Mutations at the interface of an antibody Fv and a tautomerase-like protein

The target was a bacterial 4-oxalocrotonate tautomerase-like domain-containing protein, with the sequence: MPHIIVKLWPGRSDEQKIALADKMAEAMTEIMGTPDKNISVSFEEVAKEDWTEEVYNTDILAKESLLYKKPGY

The starting Fv, numbered sequentially along its heavy (H:) and light (L:) chains, was: VH: QVQLVQSGAEVKKPGASVKVSCKASGYTLNKGQINWMRQAPGQGLEWMGWINETDGEATYADKFQGRVTFTLDTSISTAYMELSRLRSDDTAVYYCARDLKEKDTYEDRKQIWGQGTLVTVSS VL: DVVMTQSPLSLPVTLGQPASISCRSSQSLQLSSGISLIHWYLQKPGQSPQLLIYLGSRRASGVPDRFSGSGSGTDFTLKISRVEAEDVGVYYCMQALQVPYTFGQGTKLEIK

Co-folded model of the target and the binder:
Amino acid sequence: MPHIIVKLWPGRSDEQKIALADKMAEAMTEIMGTPDKNISVSFEEVAKEDWTEEVYNTDILAKESLLYKKPGY
Amino acid sequence: QVQLVQSGAEVKKPGASVKVSCKASGYTLNKGQINWMRQAPGQGLEWMGWINETDGEATYADKFQGRVTFTLDTSISTAYMELSRLRSDDTAVYYCARDLKEKDTYEDRKQIWGQGTLVTVSS
Amino acid sequence: DVVMTQSPLSLPVTLGQPASISCRSSQSLQLSSGISLIHWYLQKPGQSPQLLIYLGSRRASGVPDRFSGSGSGTDFTLKISRVEAEDVGVYYCMQALQVPYTFGQGTKLEIK
């Protein structure tokens, strides 16, 4: 029952989010065999000025051992 | 209410550049996207690309890549489209457009368009 | 690029009668969720385009319920249940599945 949470800066259109969610679910089905009905995707907008505290420090830096793809910074 | 007000009509010669402004009133350009379209006289609509208001990154339709630049000046709530190396077939009305989003959902969508800017390219 | 083909290109209609405009895409616009990434616009004479229908079937804010959108896969329809004088203009479909976003050629609706 995977649930994908995408945290991002504001500004992406609904079309972009809907298309990306569809591709993410498709990738999970193809690579992991997860049935489409078990996959959900949500988007959580984080203000640009809050990114370091709310995302970078907590989800990236503090959880480095969990990262399977690291940022270039 | 929120409006997008564009700069006035322009007449240019081939090879020149034009910069069209799109000013938001009643709203701050900081959490959405500005789309740019054009419409040649008597013809249909053509999407040129967008600029993201949060990071200032632009996406351009391939046919305009290298000739068009989108920019923002958030201090005056104004987006700009600059098209260089103008040709006669760049004669068109240029539009900016933006979604207005009151809720963080894709329901009850409202979209505003600027009034359009005629750019005429002639020798 | 995704090609959007509208028909008819000219649509004379009697006031109060229904109208139907077709749009066909060169590839499916329908996602596995069932959502179709197609929008419909109206450009009234002398005005900027306005959004009527988004995501295949949802009405934009302030759009009367006589306008409806339907379709699936590559075949989409805009319907006006009872045409009014204010409905005159050019109607465009637009795909928003992939960049560059592309419009149909337009359908000019006129009162005969």
């Amino acid at each position: 029952m995977p649930h994908i949470i995408v945290k991002l800066w504001p500004g992406r259109s609904d079309e972009q989010k809907i298309a990306l969610a569809d591709k993410m679910a498709e990738a999970m089905t193809e690579i992991m065999g997860t049935p489409d009905k078990n996959i959900s995707v949500s988007f959580e907008e984080v203000a640009k000025e809050d990114w370091t505290e709310e995302v970078y420090n907590t989800d990236i830096l503090a959880k480095e051992s969990l990262l399977y793809k690291k940022p270039g910074y | 209410q929120v409006q997008l007000v564009q700069s006035g009509a322009e007449v240019k010669k081939p090879g020149a550049s034009v910069k069209v402004s799109c000013k938001a009133s009643g709203y701050t350009l900081n959490k959405g996207q500005i789309n740019w379209m054009r419409q040649a006289p008597g013809q249909g609509l053509e999407w040129m690309g967008w600029i993201n208001e949060t990071d200032g990154e632009a996406t351009y339709a391939d046919k305009f890549q290298g000739r068009v630049t989108f920019t923002l000046d958030t201090s005056i709530s104004t987006a700009y489209m600059e098209l260089s190396r103008l040709r006669s077939d760049d004669t068109a009305v240029y539009y900016c457009a933006r979604d207005l989003k009151e809720k963080d959902t894709y329901e009850d969508r409202k979209q505003i368009w600027g009034q359009g800017t005629l750019v005429t390219v002639s020798s | 690029d995704v090609v959007m083909t509208q028909s008819p290109l000219s649509l004379p209609v009697t006031l109060g009668q229904p109208a139907s405009i077709s749009c066909r895409s060169s590839q499916s616009l329908q996602l596995s969720s069932g959502i179709s990434l197609i929008h419909w616009y109206l450009q009234k004479p002398g005005q900027s385009p306005q959004l009527l229908i988004y995501l295949g079937s949802r009405r934009a804010s302030g759009v009367p319920d006589r306008f409806s959108g339907s379709g699936s896969g590559t075949d989409f329809t805009l319907k006006i249940s009872r045409v009014e004088a204010e409905d005159v203009g050019v109607y465009y479909c637009m795909q928003a599945l992939q960049v560059p976003y592309t419009f149909g050629q337009g359908t000019k609706l006129e009162i005969k």

No binding measurements entered this work, and every structure and outcome was computed.

The H:N52->Y variant, altered in CDR-H2, was predicted to bind more strongly than the starting Fv. The asparagine had only grazed the target loop at P10, G11 and R12 (target residues carry no prefix). The tyrosine packed against G11 and R12 and hydrogen-bonded to Q16, while H:Q33 gained a hydrogen bond to the G11 backbone. A ring long enough to cover the loop and present a hydroxyl to the adjoining helix apparently outweighed the loss of the H:D55 salt bridge with R12. This design became the parent.

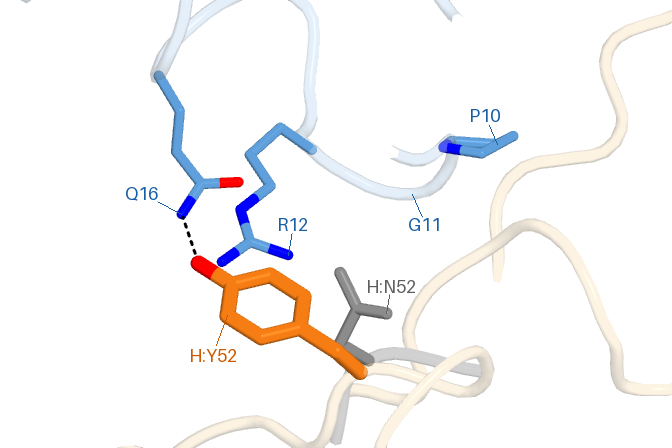
H:N52->Y beside target P10, G11, R12 and Q16, with the old side chain in gray, the new one in orange and target residues in blue. In every panel, a dashed line is a polar contact in that particular model; a bond that most other predictions lack is treated as absent in the text.

Under H:G32->E, in CDR-H1, the modelled interface became weaker. Glutamate, like glycine, scarcely reached G11, but H:K31 stopped packing on P10 and H:Q33 lost its hydrogen bonds to G11 and Q16. Glycine may allow a backbone shape that positions both neighbours. The parent was kept.

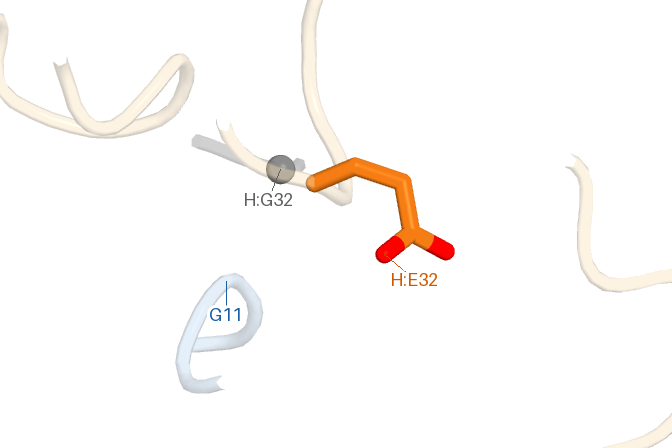
H:G32->E beside target G11.

The variant combining H:K31->I, H:T105->E and L:L37->W looked like a far worse binder than the parent in the predictions. In the parent, H:K31 lay against P10 and shared a backbone hydrogen bond with G11, H:T105 brushed D14, and L:L37 packed on E15 and A19. The variant could not be placed reliably, so its contacts were unknown. Tryptophan may have crowded the helix, or glutamate repelled D14, but neither effect was isolated.

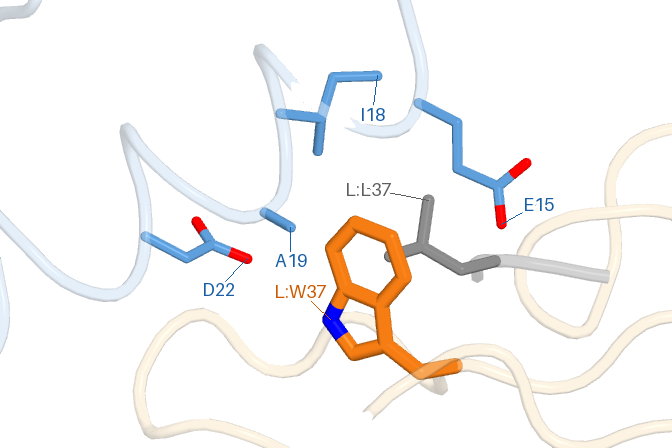
L:L37->W with target E15, I18, A19 and D22.

The design with H:K31->R, H:G32->R and L:S33->E was expected to bind less strongly. H:R31 retained the lysine's contacts and added a salt bridge with E45, whereas H:R32 only skimmed the target and L:E33 gave up the serine's slight contact with D22. H:Q33 again lost its hydrogen bonds, and the L:S32 backbone lost its bond to D22. The recurring disturbance of H:Q33 suggested that replacing H:G32 contributed.

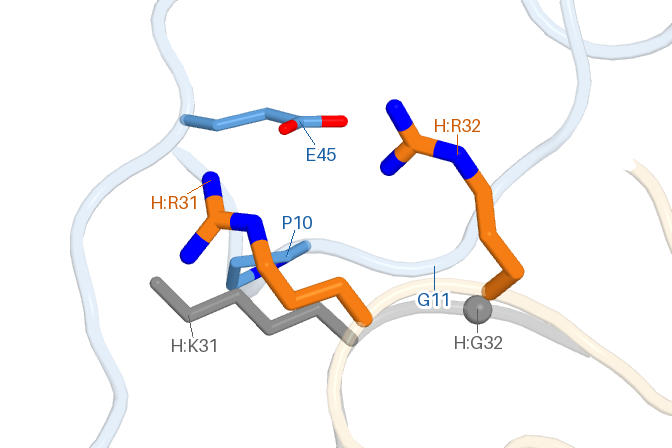
H:K31->R and H:G32->R with target P10, G11 and E45.

Under H:Y52->N, H:T54->V and L:Y101->R, the computed interface weakened. Asparagine still packed on G11 but lacked the tyrosine's contacts with R12 and Q16, a plausible source of the loss. H:V54 kept the threonine's packing on W9 and P10 and exchanged a backbone hydrogen bond to K48 for packing there. Position L:101, in CDR-L3, remained peripheral.

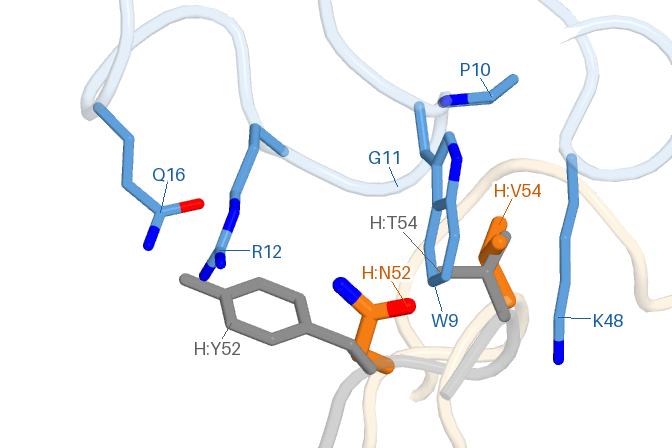
H:T54->V and H:Y52->N with target W9, P10, G11, R12, Q16 and K48.

The H:K31->G, H:Y52->D and L:H39->Y variant was modelled as a much poorer binder than the parent, with no dependable bound arrangement. The mutations removed side chains that had covered P10 to R12 and bonded to Q16, as well as the histidine that hydrogen-bonded to E15. Loop and helix contacts may thus have failed together, although their shares could not be separated.

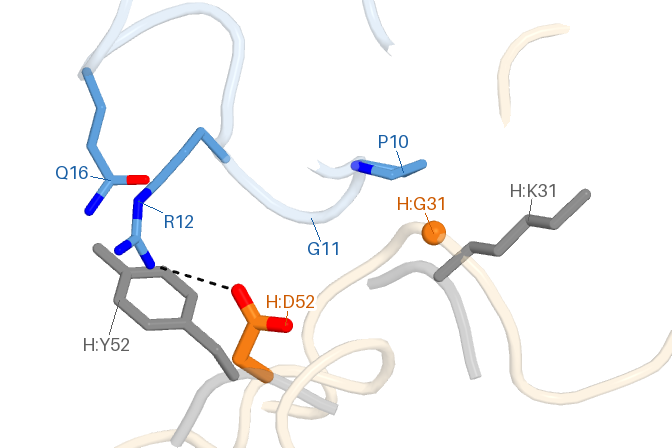
H:Y52->D and H:K31->G with target P10, G11, R12 and Q16.

The design with H:T54->V and L:L31->F was predicted to bind more strongly. Valine, similar in shape to threonine but nonpolar, again packed on W9, P10 and K48, where the rings and the lysine's aliphatic stem plausibly suited it. In CDR-L1, phenylalanine retained the leucine's contact with D22 but not with I18. H:Y52 traded its bond to Q16 for packing on P10 and bonds to the W9 and P10 backbone, while H:K31 and H:Q33 lost their bonds to G11. Neither mutation could be credited alone, and both passed into the new parent.

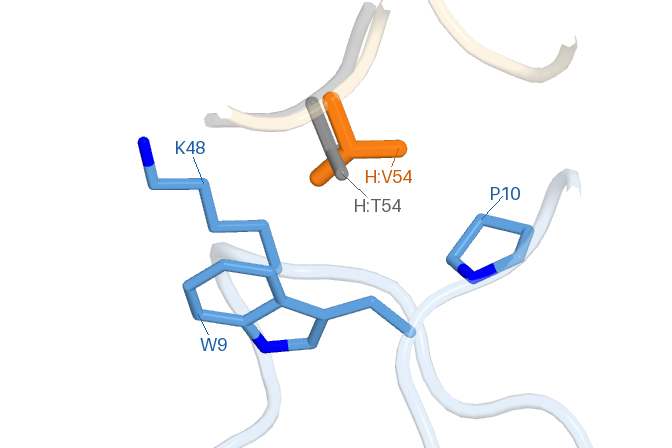
H:T54->V with target W9, P10 and K48.

Under H:G32->K and L:L97->I, the predicted interface became weaker. Before and after, these positions made only glancing contact, with G11 and A19 respectively. L:F31 gained packing on A19 and L:S32 a hydrogen bond to D36, but H:K31 lost its packing on P10. With acidic and basic replacements alike appearing in poorer designs, the need at H:32 seemed to concern size or conformation more than charge.

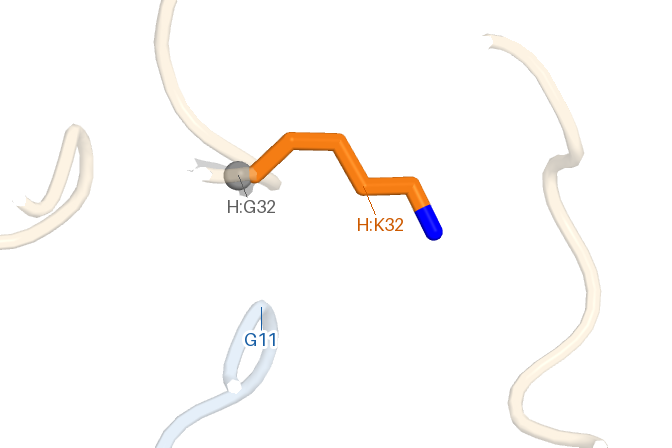
H:G32->K beside target G11.

The H:Q33->D, H:R109->N and L:S32->K variant looked like a worse binder than the parent when modelled. It lost the glutamine's hydrogen bonds to R12 and Q16 and the CDR-H3 arginine's salt bridge with E15, which now lay near the like charge of H:D99. L:K32 formed a salt bridge with D36, which the serine had hardly reached, but this apparently did not compensate.

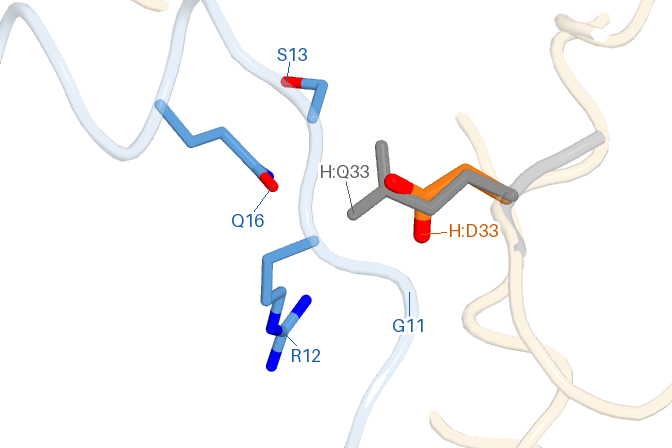
H:Q33->D with target G11, R12, S13 and Q16.

The design with H:Y52->N and L:A96->T was expected to bind far less strongly. The tyrosine's packing from W9 to R12 and its hydrogen bonds gave way to faint contact with G11 and R12, although the H:D55 salt bridge returned. In CDR-L3, threonine packed on E15 as alanine had, but E15 lost its bond to L:H39 and lay close to H:D99. The branched side chain may have disturbed this site.

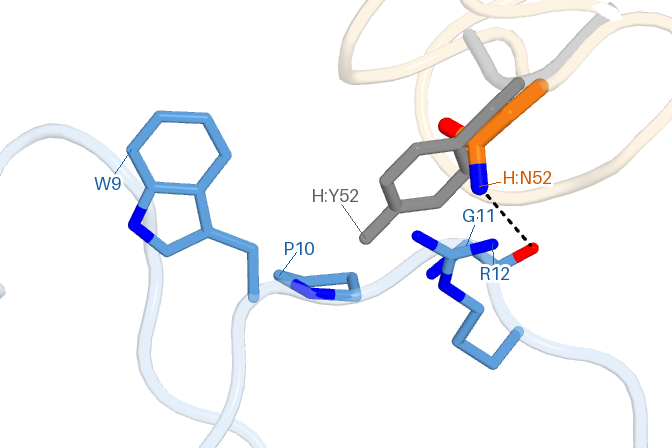
H:Y52->N with target W9, P10, G11 and R12.

Under H:K31->Y and H:Y52->N, the computed interface became much weaker. H:Y31 preserved the packing on P10 and added hydrogen bonds to E49 and the K48 backbone, while H:N52 again made little contact with the loop. Neither the new bonds nor the restored H:D55 salt bridge appeared able to replace the ring at H:52.

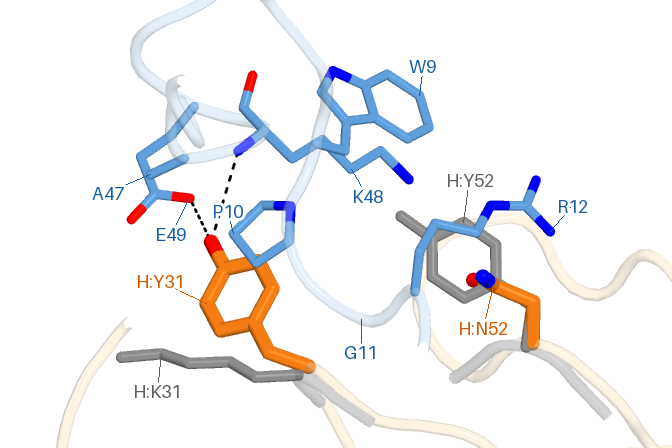
H:Y52->N and H:K31->Y with target W9 to R12 and A47 to E49.

The H:E57->I, L:F31->V and L:V99->L variant emerged from the predictions as a better binder than the parent. L:V31 kept the contact with D22 and recovered packing on I18, suggesting that a compact aliphatic group fitted this helix face better than a ring. Neither H:57 nor L:99 touched the target consistently, before or after, though indirect effects remained possible. H:Y52 switched from the W9 and P10 backbone back to Q16, and H:K31 and H:Q33 regained their bonds to G11. All three mutations were carried forward.

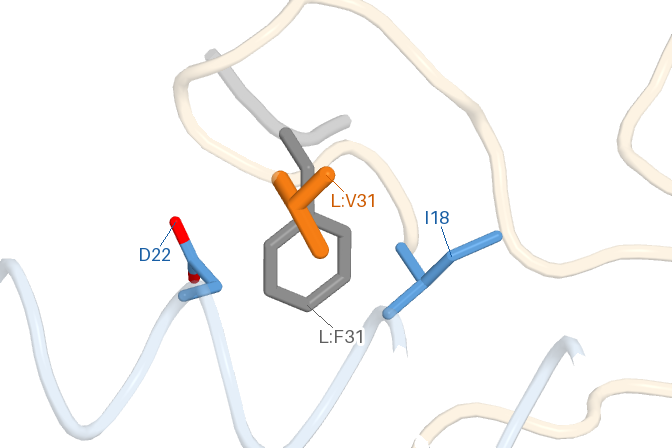
L:F31->V with target I18 and D22.

The design with H:Y52->N and L:V31->A was predicted to bind less strongly. Both shorter side chains retained only marginal contact, asparagine with the loop and alanine with I18 and D22, and the tyrosine's bond to Q16 disappeared. Reduced packing at one or both sites probably outweighed the renewed salt bridge between H:D55 and R12.

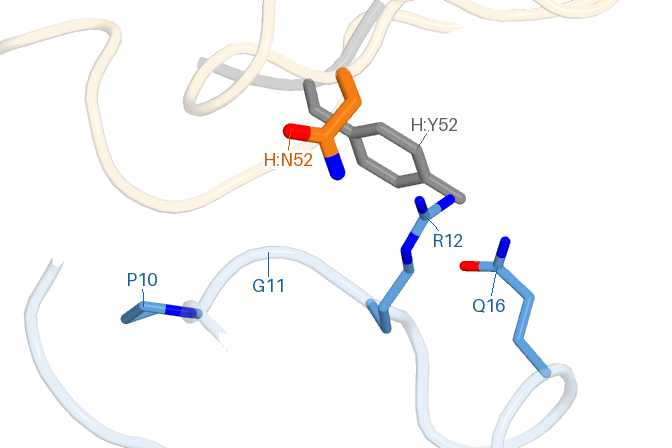
H:Y52->N with target P10, G11, R12 and Q16.

Under L:R58->N, in CDR-L2, the modelled interface became neither appreciably stronger nor weaker. Neither side chain engaged the target persistently, and added packing of L:L55 on E15 brought no evident benefit. The parent was retained.

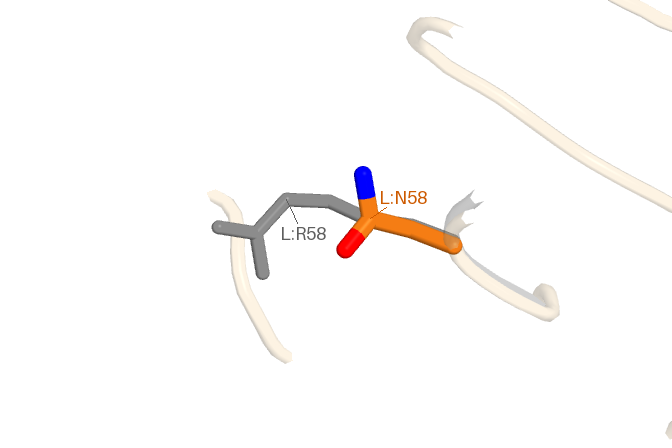
L:R58->N, with no target residue near enough to be drawn.

The H:K31->M, L:L37->K and L:A96->R variant looked like a far worse binder than the parent in the computation, which yielded no trustworthy complex. In the parent, H:K31 contacted P10 and G11, L:L37 packed on E15, I18 and A19, and L:A96 sat against E15. Although positive charges might seem to complement E15, long charged side chains may not have fitted these packed positions. No new contacts were available to support that inference.

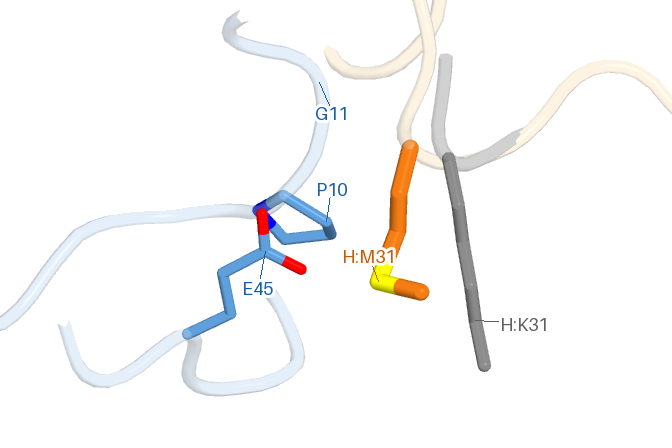
H:K31->M, laid onto the parent's pose, with target P10, G11 and E45.

The best design overall carried H:N52->Y, H:T54->V, H:E57->I, L:L31->V and L:V99->L. It was predicted to be a far better binder than the starting Fv, with moderate confidence in its interface. Its sequence was: VH: QVQLVQSGAEVKKPGASVKVSCKASGYTLNKGQINWMRQAPGQGLEWMGWIYEVDGIATYADKFQGRVTFTLDTSISTAYMELSRLRSDDTAVYYCARDLKEKDTYEDRKQIWGQGTLVTVSS VL: DVVMTQSPLSLPVTLGQPASISCRSSQSLQVSSGISLIHWYLQKPGQSPQLLIYLGSRRASGVPDRFSGSGSGTDFTLKISRVEAEDVGVYYCMQALQLPYTFGQGTKLEIK

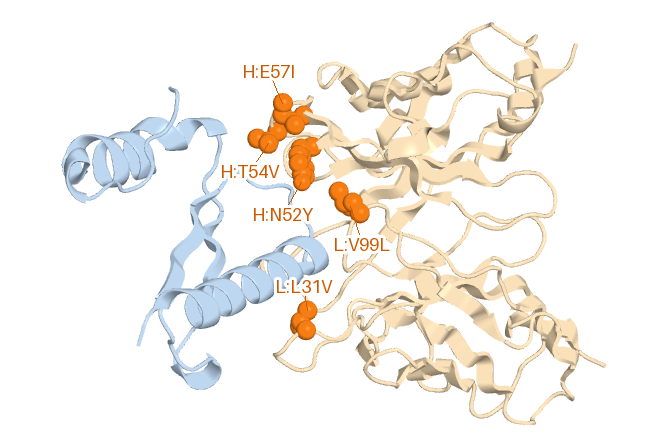
The whole final complex, with the target in pale blue, the binder in pale orange and side chains differing from the start as orange spheres.

Along the target loop from W9 to R12, the predictions favored tyrosine at H:52, the only mutation to improve a design in isolation; every design that removed it fared worse. They also favored glycine at H:32 and a hydrogen-bonding glutamine at H:33, and accommodated a small nonpolar valine at H:54. H:K31 on P10 and H:W50 on Q16 flanked this patch.

Along the helix from D14 to D22, the favored design placed medium-sized aliphatic residues at L:31 and L:37 against I18, with L:S32 bonding to D22. It met D14 with H:K101, and E15 with H:R109, L:H39 and a small alanine at L:96. The predictions argued against bulk or charge at L:37 and L:96, against removing the partners of E15, and against trading central contacts for polar ones at D36, E45 or E49, although these cautions rested on designs bearing several mutations at once.